Interviewer: The target is a tetratricopeptide repeat protein from Campylobacter, possibly a single domain of it: QKACDGGNALGCYNLGVLYAKGQGVRQDYQKAAQLYQKACDGGNALGCYNLGVLYAKGQGVRQDYQKAAQLYQKACDGGNAVGCYNLGVLYKNSQSFSTAKQYYGKACDLGLQLGCDGYRKLNERGVN

The starting nanobody, numbered sequentially along its chain, is: QVQLVESGGGLVQPGGSLRLSCAASRSLIDFDIVGWYRQAPGKERESVASHTSDGITDYADSVKGRFTISRDNAKNTVYLQMNSLKPEDTAVYYCTTVSAADNRRSWGQGTQVTVSS

The two are predicted to dock like this:
């Protein structure tokens, strides 16, 4: 609680993880979502990413795919490679292949090999 | 660190099925992506299937409709169900995990799948 007070984004993120996993506290996805939101608002890309996952799955919040994508976008823009990769998969599955290739490329540039693999496969299929 | 141990490979005739298992030494909820790669003789390792933390699956075009990735969190095990196997599926299959916090990737030792008549 105190680590998160005063807008410490890393503290809010770390406390959110404890509630999401039930480590030293009773698992509480609703509390985790609140803490991840504070972390994300404070510029913590992992907080944005984790909150996106909760919205995608409807854990502790009402499921909202569009909100999840917005949060993955913020995470990706903040340097979270898995957030970029998740956007790539979402766009690929929606058959928006050029957009998927773009996000896979961003994930690759951030060091996630899965992004490099996704980019290469779409490039080989002639996607621009 | 996580230890990943694949099993379930073997020799099978074209058209047959195999189910690969990957036992993890830690809880699968700690990982943001789990997946399977394969490497055929003389070829680069390629992604076969992935399962993201938000529940979305992705498959290589060559296996779509024939392979299914799944997980059992209670057993800390990732599965790859392989149906309608072809000689082109012959490869060593590797289980992998990724954590979003540091992009750290873990690999198993691999299990051989051979499809031949």
């Amino acid at each position: 609680q105190k680590a998160c007070d005063g807008g410490n984004a890393l503290g809010c993120y770390n406390l959110g993880v404890l509630y999401a996993k039930g480590q030293g506290v009773r698992q509480d996805y609703q509390k985790a979502a609140q803490l991840y939101q504070k972390a994300c608002d404070g510029g913590n890309a992992l907080g944005c990413y984790n909150l996106g996952v909760l919205y995608a799955k409807g854990q502790g919040v009402r499921q909202d795919y569009q909100k999840a994508a917005q949060l993955y976008q913020k995470a990706c823009d903040g340097g979270n490679a898995v957030g970029c990769y998740n956007l790539g998969v979402l766009y690929k599955n929606s058959q928006s292949f050029s957009t998927a290739k773009q996000y896979y490329g961003k994930a690759c540039d951030l060091g996630l090999q899965l992004g490099c693999d996704g980019y290469r496969k779409l490039n080989e299929r002639g996607v621009n | 660190q996580v230890q990943l141990v694949e099993s379930g490979g073997g020799l099978v005739q074209p058209g047959g099925s195999l189910r690969l298992s990957c036992a993890a030494s830690r809880s699968l909820i700690d990982f943001d992506i789990v997946g399977w790669y394969r490497q055929a003789p003389g070829k680069e390792r390629e992604s076969v299937a992935s399962h993201t933390s938000d529940g979305i699956t992705d498959y290589a075009d060559s296996v779509k409709g024939r392979f299914t990735i799944s997980r059992d969190n209670a057993k800390n095990t990732v599965y790859l169900q392989m149906n309608s196997l072809k000689p082109e599926d012959t490869a060593v299959y590797y289980c992998t995990t990724v954590s979003a916090a540091d992009n750290r990737r873990s690999w198993g030792q691999g299990t051989q799948v051979t499809v031949s008549s």

Designer: Nothing here has been made or tested, so every structure and binding effect is a prediction.

Interviewer: Do the binder edits Ser53 to Thr and Asn103 to Gly damage binding?

Designer: They do; predicted binding suffers badly. In CDR2, Thr53 trades serine's hydrogen bond with target Tyr49 for a backbone bond to target Lys57. In CDR3, Gly103 loses asparagine's bond to the backbone of target Leu110. Either change could be responsible.

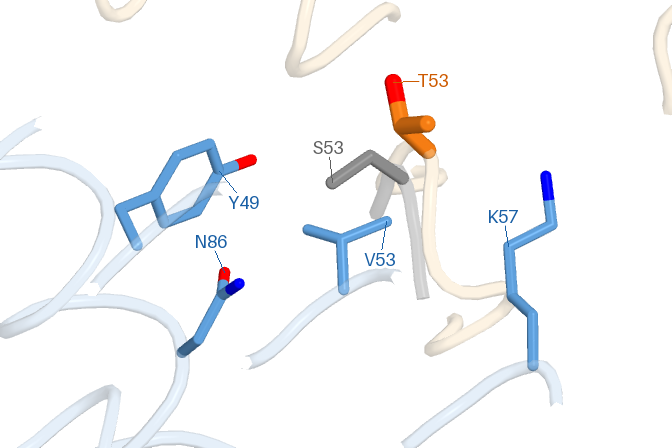
Ser53 to Thr near target Tyr49 and Lys57, with the old side chain gray, the new one orange and target residues blue. Throughout, dashed lines are the polar contacts of just the one model drawn; only those that persist from model to model count as bonds in the text.

Interviewer: Do Asp32 to Thr, Ser50 to Asp and Thr57 to Ile improve binding?

Designer: No, predicted binding is far worse, with no reliable pose. Asp32 in CDR1 and Ser50 in CDR2 originally hydrogen-bond to target Tyr49 and Tyr85 respectively, while Thr57 only grazes target Asn93. Disturbing those tyrosine bonds is a plausible cause.

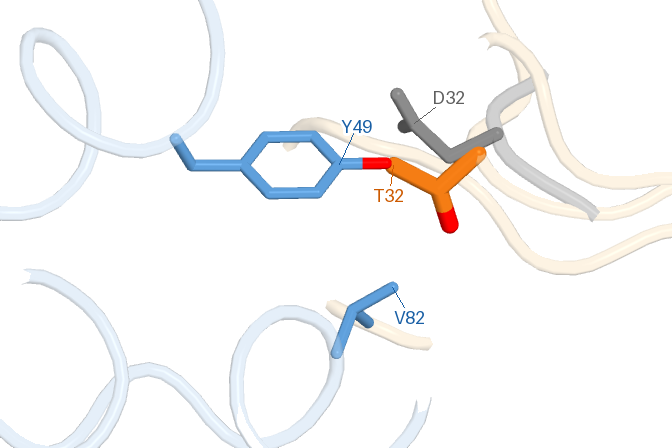
Asp32 to Thr beside target Tyr49 and Val82.

Interviewer: Relative to the baseline, is the mutant with Thr57 to Ile, Val98 to Leu and Arg105 to Lys tighter or looser?

Designer: Looser, in the model. Ile57 gains a backbone bond to target Asn93, Leu98 keeps valine's contact with target Leu112, and position 105 stays peripheral. These contacts don't explain the loss.

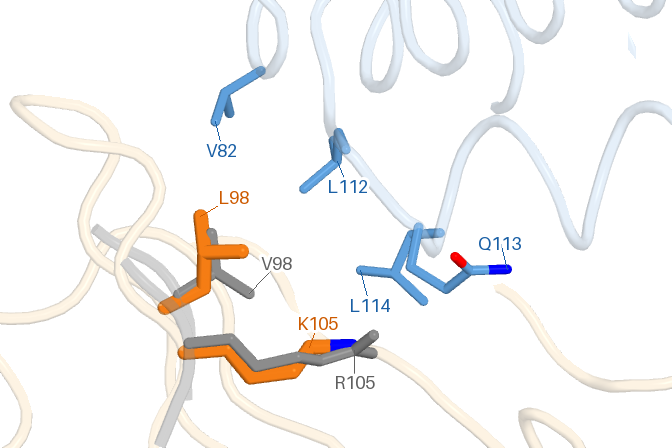
Val98 to Leu and Arg105 to Lys near target Leu112, Gln113 and Leu114.

Interviewer: Does Ala100 to Trp with Ala101 to Phe retain, exceed or fall short of baseline binding?

Designer: It is predicted to fall far short, without a dependable pose. Ala100 nestles against target Tyr49 and Val82, and Ala101 brushes target Leu46. Two large rings may simply not fit there.

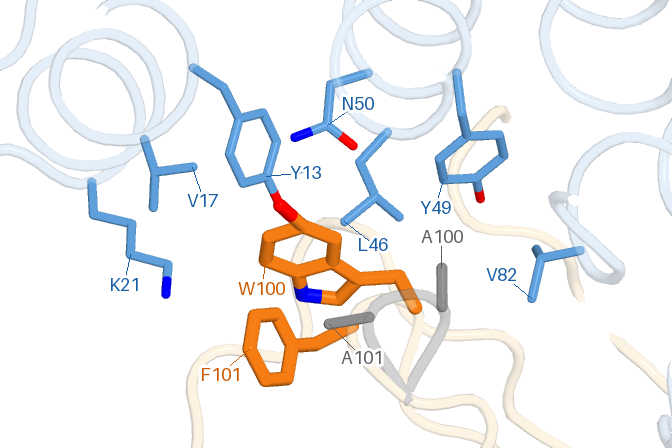
Ala100 to Trp and Ala101 to Phe near target Leu46, Tyr49 and Val82.

Interviewer: Suppose I order Asp54 to Lys with Asn103 to Glu. Does it bind better or worse?

Designer: Much worse, by prediction, and its placement is uncertain. Asp54 normally hydrogen-bonds to target Tyr72, and Asn103 to the target backbone. Lysine cannot accept a hydrogen bond as aspartate does, and glutamate cannot donate one as asparagine does, which may matter.

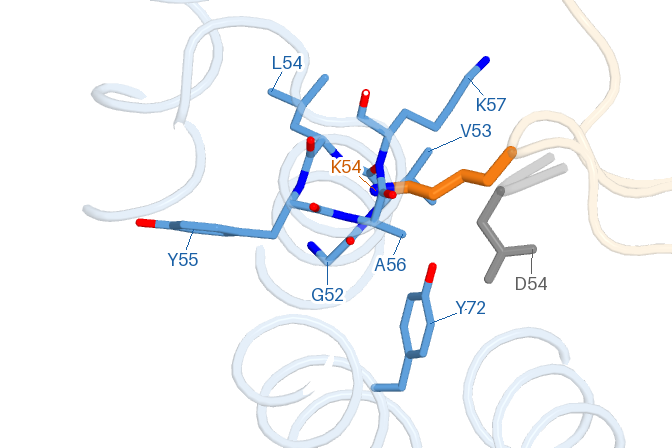
Asp54 to Lys, laid onto the earlier design's pose, near target Ala56, Lys57 and Tyr72.

Interviewer: Do Thr57 to Ala and Tyr59 to Lys damage binding?

Designer: They don't; predicted binding is about the same. Both original residues only skim the target. Ala57 remains marginal and Lys59 bonds to target Lys92 through its backbone, so these side chains seem to matter little here. The baseline stays unchanged.

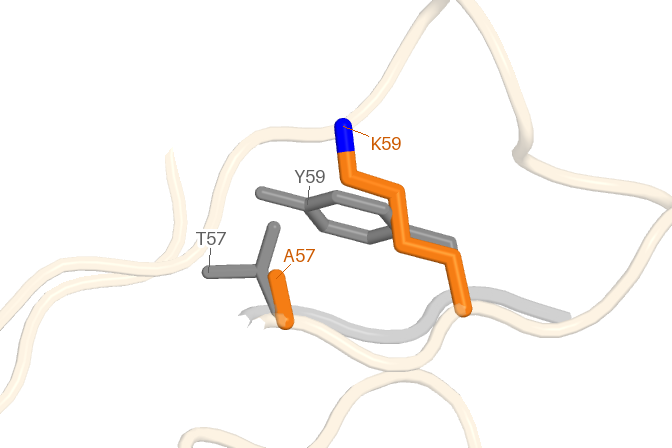
Thr57 to Ala and Tyr59 to Lys, with no target residue close enough to draw.

Interviewer: Do Ile56 to Leu and Ala101 to Asn improve binding?

Designer: Yes, the prediction improves, and this mutant becomes the baseline. Position 56 shifts from target Val89 and Leu90 to Asn86 and Val89. Asn101 reaches target Tyr13 with a hydrogen bond that alanine's side chain cannot make. Either edit could supply the gain.

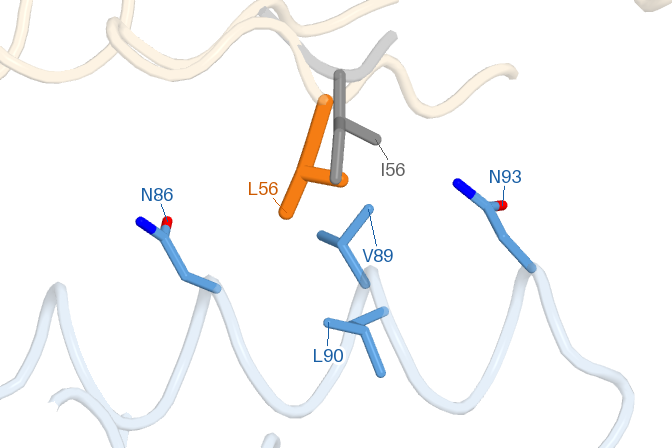
Ile56 to Leu among target Asn86, Val89 and Leu90.

Interviewer: Is the mutant with Ile33 to Phe, Asp58 to Leu and Asn101 to Ala tighter or looser?

Designer: Far looser, as modelled, with no trustworthy pose. Ile33 sits against target Val82, Tyr85 and Leu114, where a ring may crowd it. Leucine cannot keep Asp58's salt bridge to target Lys92 or its hydrogen bond to Tyr104, and alanine gives up the bond to target Tyr13.

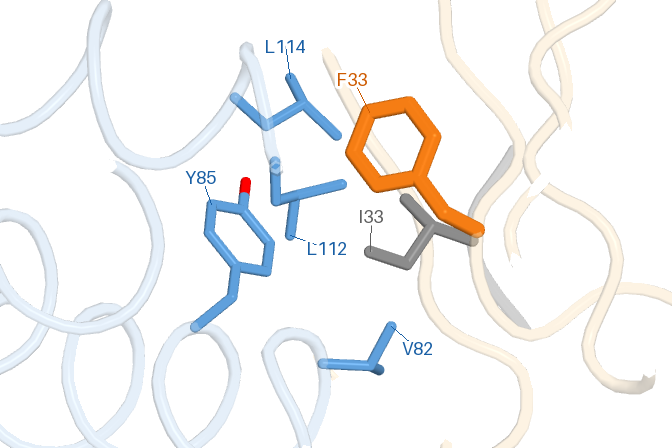
Ile33 to Phe, laid onto the earlier design's pose, near target Val82, Tyr85 and Leu114.

Interviewer: How does Ser53 to Thr with Leu56 to Arg compare with the baseline?

Designer: Its computed binding falls short. Thr53 loses the backbone bond that serine now makes to target Lys57. Arg56 leaves target Asn86 and Val89 for Leu90, and its charge may suit this largely hydrophobic patch poorly.

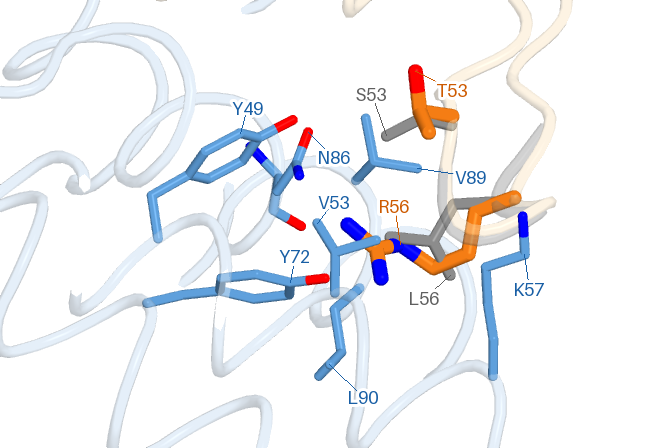
Leu56 to Arg and Ser53 to Thr near target Lys57, Val89 and Leu90.

Interviewer: Would ordering Leu56 to Tyr with Arg105 to Lys get me better or worse binding?

Designer: Worse; expected binding drops. Tyr56 also moves off target Asn86 and Val89 onto Leu90, perhaps because it is too bulky for leucine's spot. Lys105 merely grazes target Gln113, which arginine rests against.

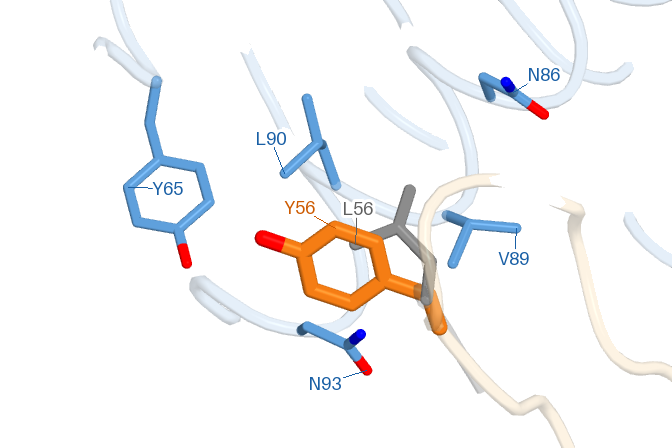
Leu56 to Tyr near target Asn86, Val89 and Leu90.

Interviewer: Do Ile33 to Ala and Leu56 to Ser damage binding?

Designer: They do, severely, in the prediction. Ala33 loses target Val82 and Tyr85 and hardly reaches Leu114, while Ser56 only brushes target Val89 and Leu90. Shrinking both side chains probably leaves hydrophobic surface uncovered.

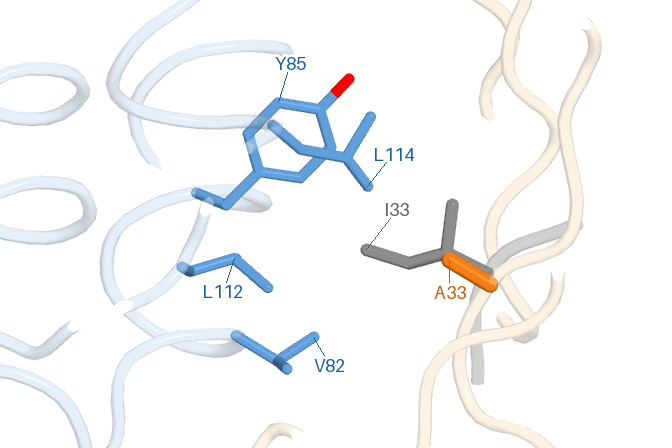
Ile33 to Ala near target Val82, Tyr85 and Leu114.

Interviewer: Do Asp32 to Ser, Asp54 to Glu and Thr57 to Val improve binding?

Designer: No, modelled binding is much worse. Ser32 still touches target Tyr49 but loses the hydrogen bond, and Val57 loses a backbone bond to target Asn93. Glu54 keeps the bond to target Tyr72 and adds one to Asn86, evidently without rescuing the mutant.

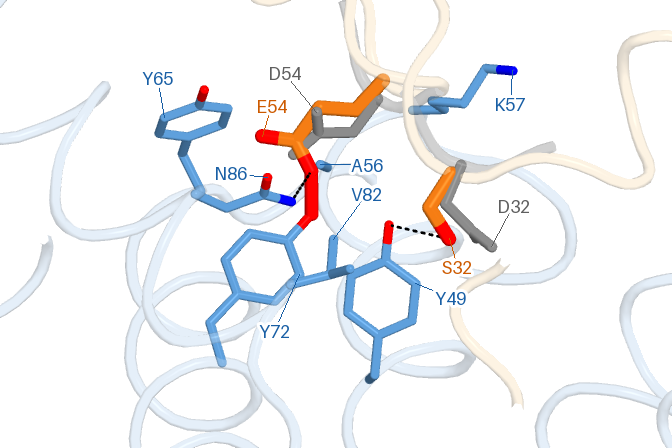
Asp54 to Glu and Asp32 to Ser near target Tyr49, Tyr72 and Asn86.

Interviewer: Is the mutant with Ser50 to Arg, Leu56 to Val and Asn101 to Thr tighter or looser?

Designer: It is predicted to be far looser, and no convincing pose emerges. Arginine may be too large where Ser50 bonds to target Tyr85. The other edits also put Leu56's hydrophobic contact and Asn101's bond to target Tyr13 at risk.

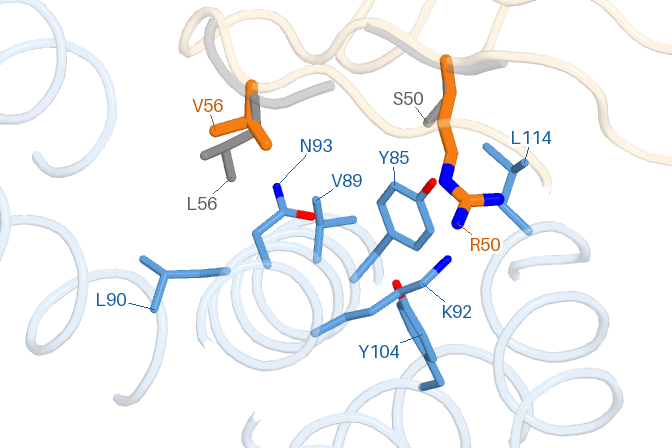
Ser50 to Arg and Leu56 to Val, laid onto the earlier design's pose, near target Tyr85 and Val89.

Interviewer: Does Ser53 to Thr with Arg105 to Glu retain, exceed or fall short of baseline binding?

Designer: It exceeds it in the prediction and becomes the baseline. Thr53 swaps the backbone bond to target Lys57 for contact with Val53. Where arginine leans on target Gln113, Glu105 also touches Leu112 and bonds to the backbone of Gln113 and Leu114, as a carboxylate can with exposed NH groups. Binder Tyr37 switches its bond from target Asp117 to the Leu114 backbone. Since Thr53 also appears in weaker mutants, glutamate seems the likelier contributor.

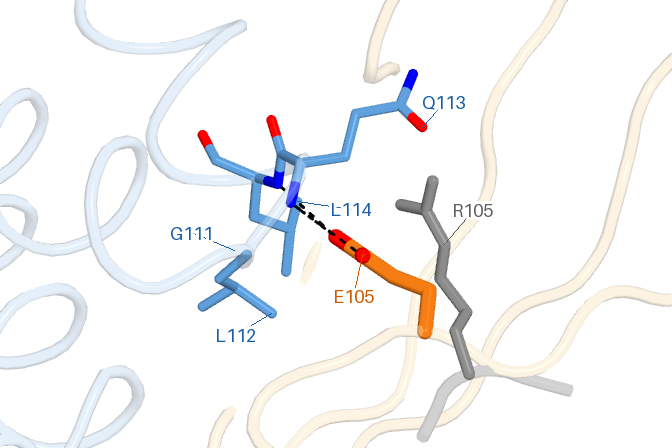
Arg105 to Glu beside target Leu112, Gln113 and Leu114.

Interviewer: If I order Asp54 to Gln with Ala100 to Asp, is binding better or worse?

Designer: Far worse, as computed. Gln54 preserves the contacts with target Ala56 and Tyr72. Asp100 loses alanine's close fit against target Tyr49 and Val82 and its backbone bond to Asn80, suggesting that a charge is unwelcome there.

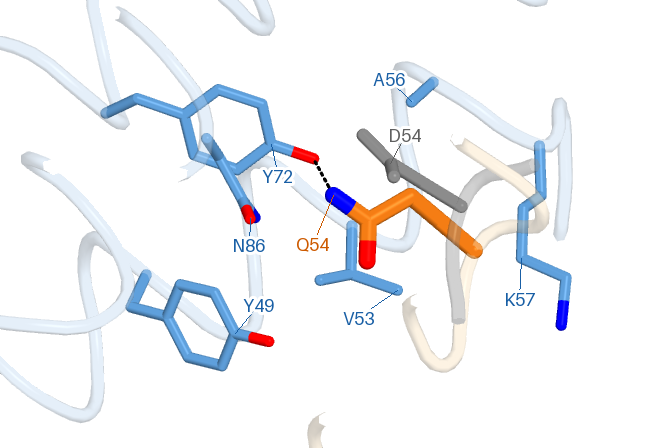
Asp54 to Gln near target Ala56 and Tyr72.

Interviewer: Do Thr52 to Leu, Ser99 to Ile and Asp102 to Thr damage binding?

Designer: They don't; predicted binding improves, and all three enter the baseline. Thr52 touches target Asn86, whereas the larger, nonpolar Leu52 also covers Tyr85 and Val89. Positions 99 and 102 make no lasting contact before or after, so leucine is the likeliest cause, though it isn't isolated. Binder Asn101 trades its bond to target Tyr13 for contact with Leu46, so that bond looks dispensable.

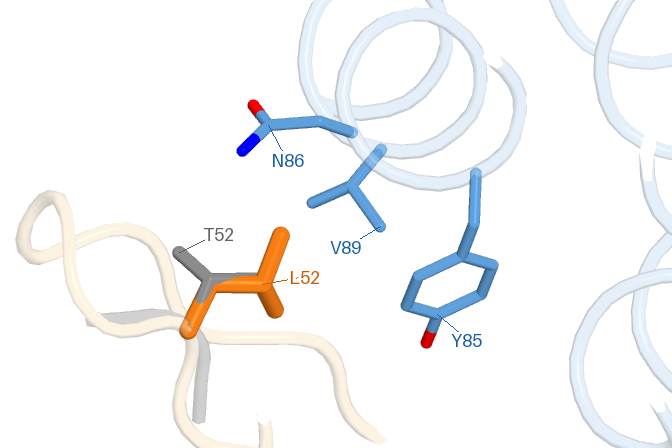
Thr52 to Leu against target Tyr85, Asn86 and Val89.

Interviewer: Do Leu56 to Ile and Glu105 to Gln improve binding?

Designer: No, the prediction is far worse. Ile56 touches target Val89 and Leu90, just as leucine now does. Gln105 loses the bonds to the backbone of target Gln113 and Leu114, and binder Tyr37 returns to target Asp117. That points toward the carboxylate, though position 56 may contribute.

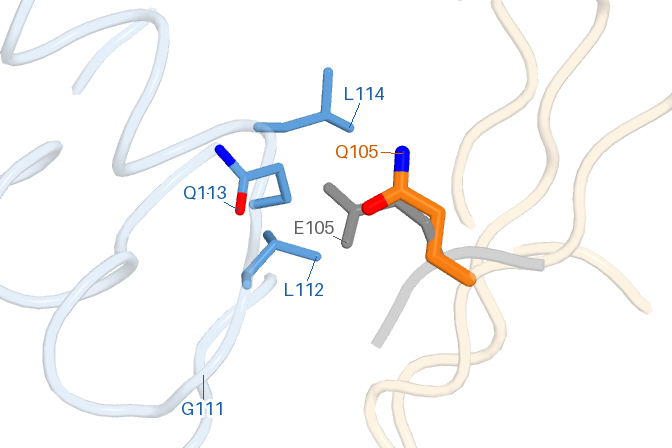
Glu105 to Gln near target Leu112, Gln113 and Leu114.

Interviewer: Is Asp54 to Phe with Leu56 to Val tighter or looser than the baseline?

Designer: Looser, in the model. Phe54 spreads across target Ala56, Tyr72, Asn86 and Leu90 but forfeits aspartate's hydrogen bonds to Tyr72 and Asn86. The shorter Val56 loses target Leu90 and scarcely reaches Val89. The ring's added contact apparently doesn't compensate.

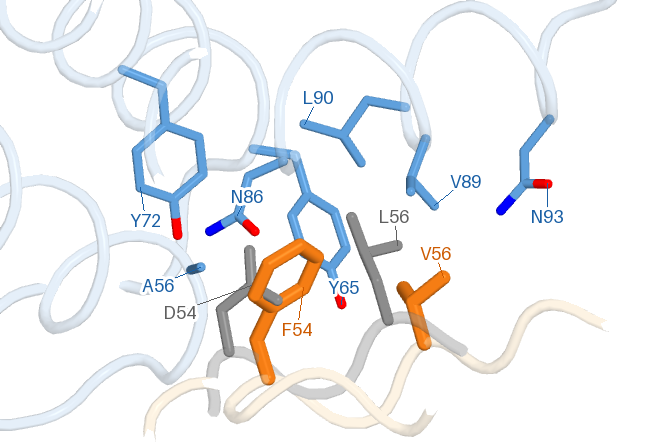
Asp54 to Phe and Leu56 to Val near target Tyr72, Asn86, Val89 and Leu90.

Interviewer: Which design is best overall?

Designer: The one carrying Thr52 to Leu, Ser53 to Thr, Ile56 to Leu, Ser99 to Ile, Ala101 to Asn, Asp102 to Thr and Arg105 to Glu. It has a confidently modelled interface and is predicted to bind far better than the start: QVQLVESGGGLVQPGGSLRLSCAASRSLIDFDIVGWYRQAPGKERESVASHLTDGLTDYADSVKGRFTISRDNAKNTVYLQMNSLKPEDTAVYYCTTVIANTNRESWGQGTQVTVSS

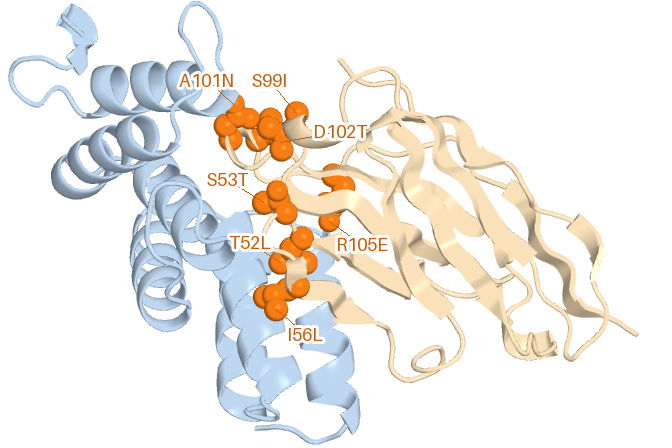
The final complex, with the target pale blue, the binder pale orange and side chains that differ from the start as orange spheres.

Interviewer: What does this target want from a binder?

Designer: The predictions favor medium-sized aliphatic side chains on its helices: binder Ile33 against target Val82, Tyr85 and Leu114, and binder Leu52 and Leu56 around target Val89. Binder Ala100 fits closely by target Tyr49 and Val82.

Around these they favor short polar groups, with binder Asp32, Ser50 and Asp54 bonding to target Tyr49, Tyr85 and Tyr72 respectively, and binder Glu105 holding the backbone of target Gln113 and Leu114. Acidic binder residues 30, 46, 58 and 61 pair with target Lys21, Lys121, Lys92 and Arg125, though of these only 58 is varied.

Because the edits come in groups, the cautions are inferences. The predictions disfavor bulk or charge at binder positions 50 and 100, shrinking or enlarging 33 and 56, and replacing the acids at 32, 54, 58 and 105.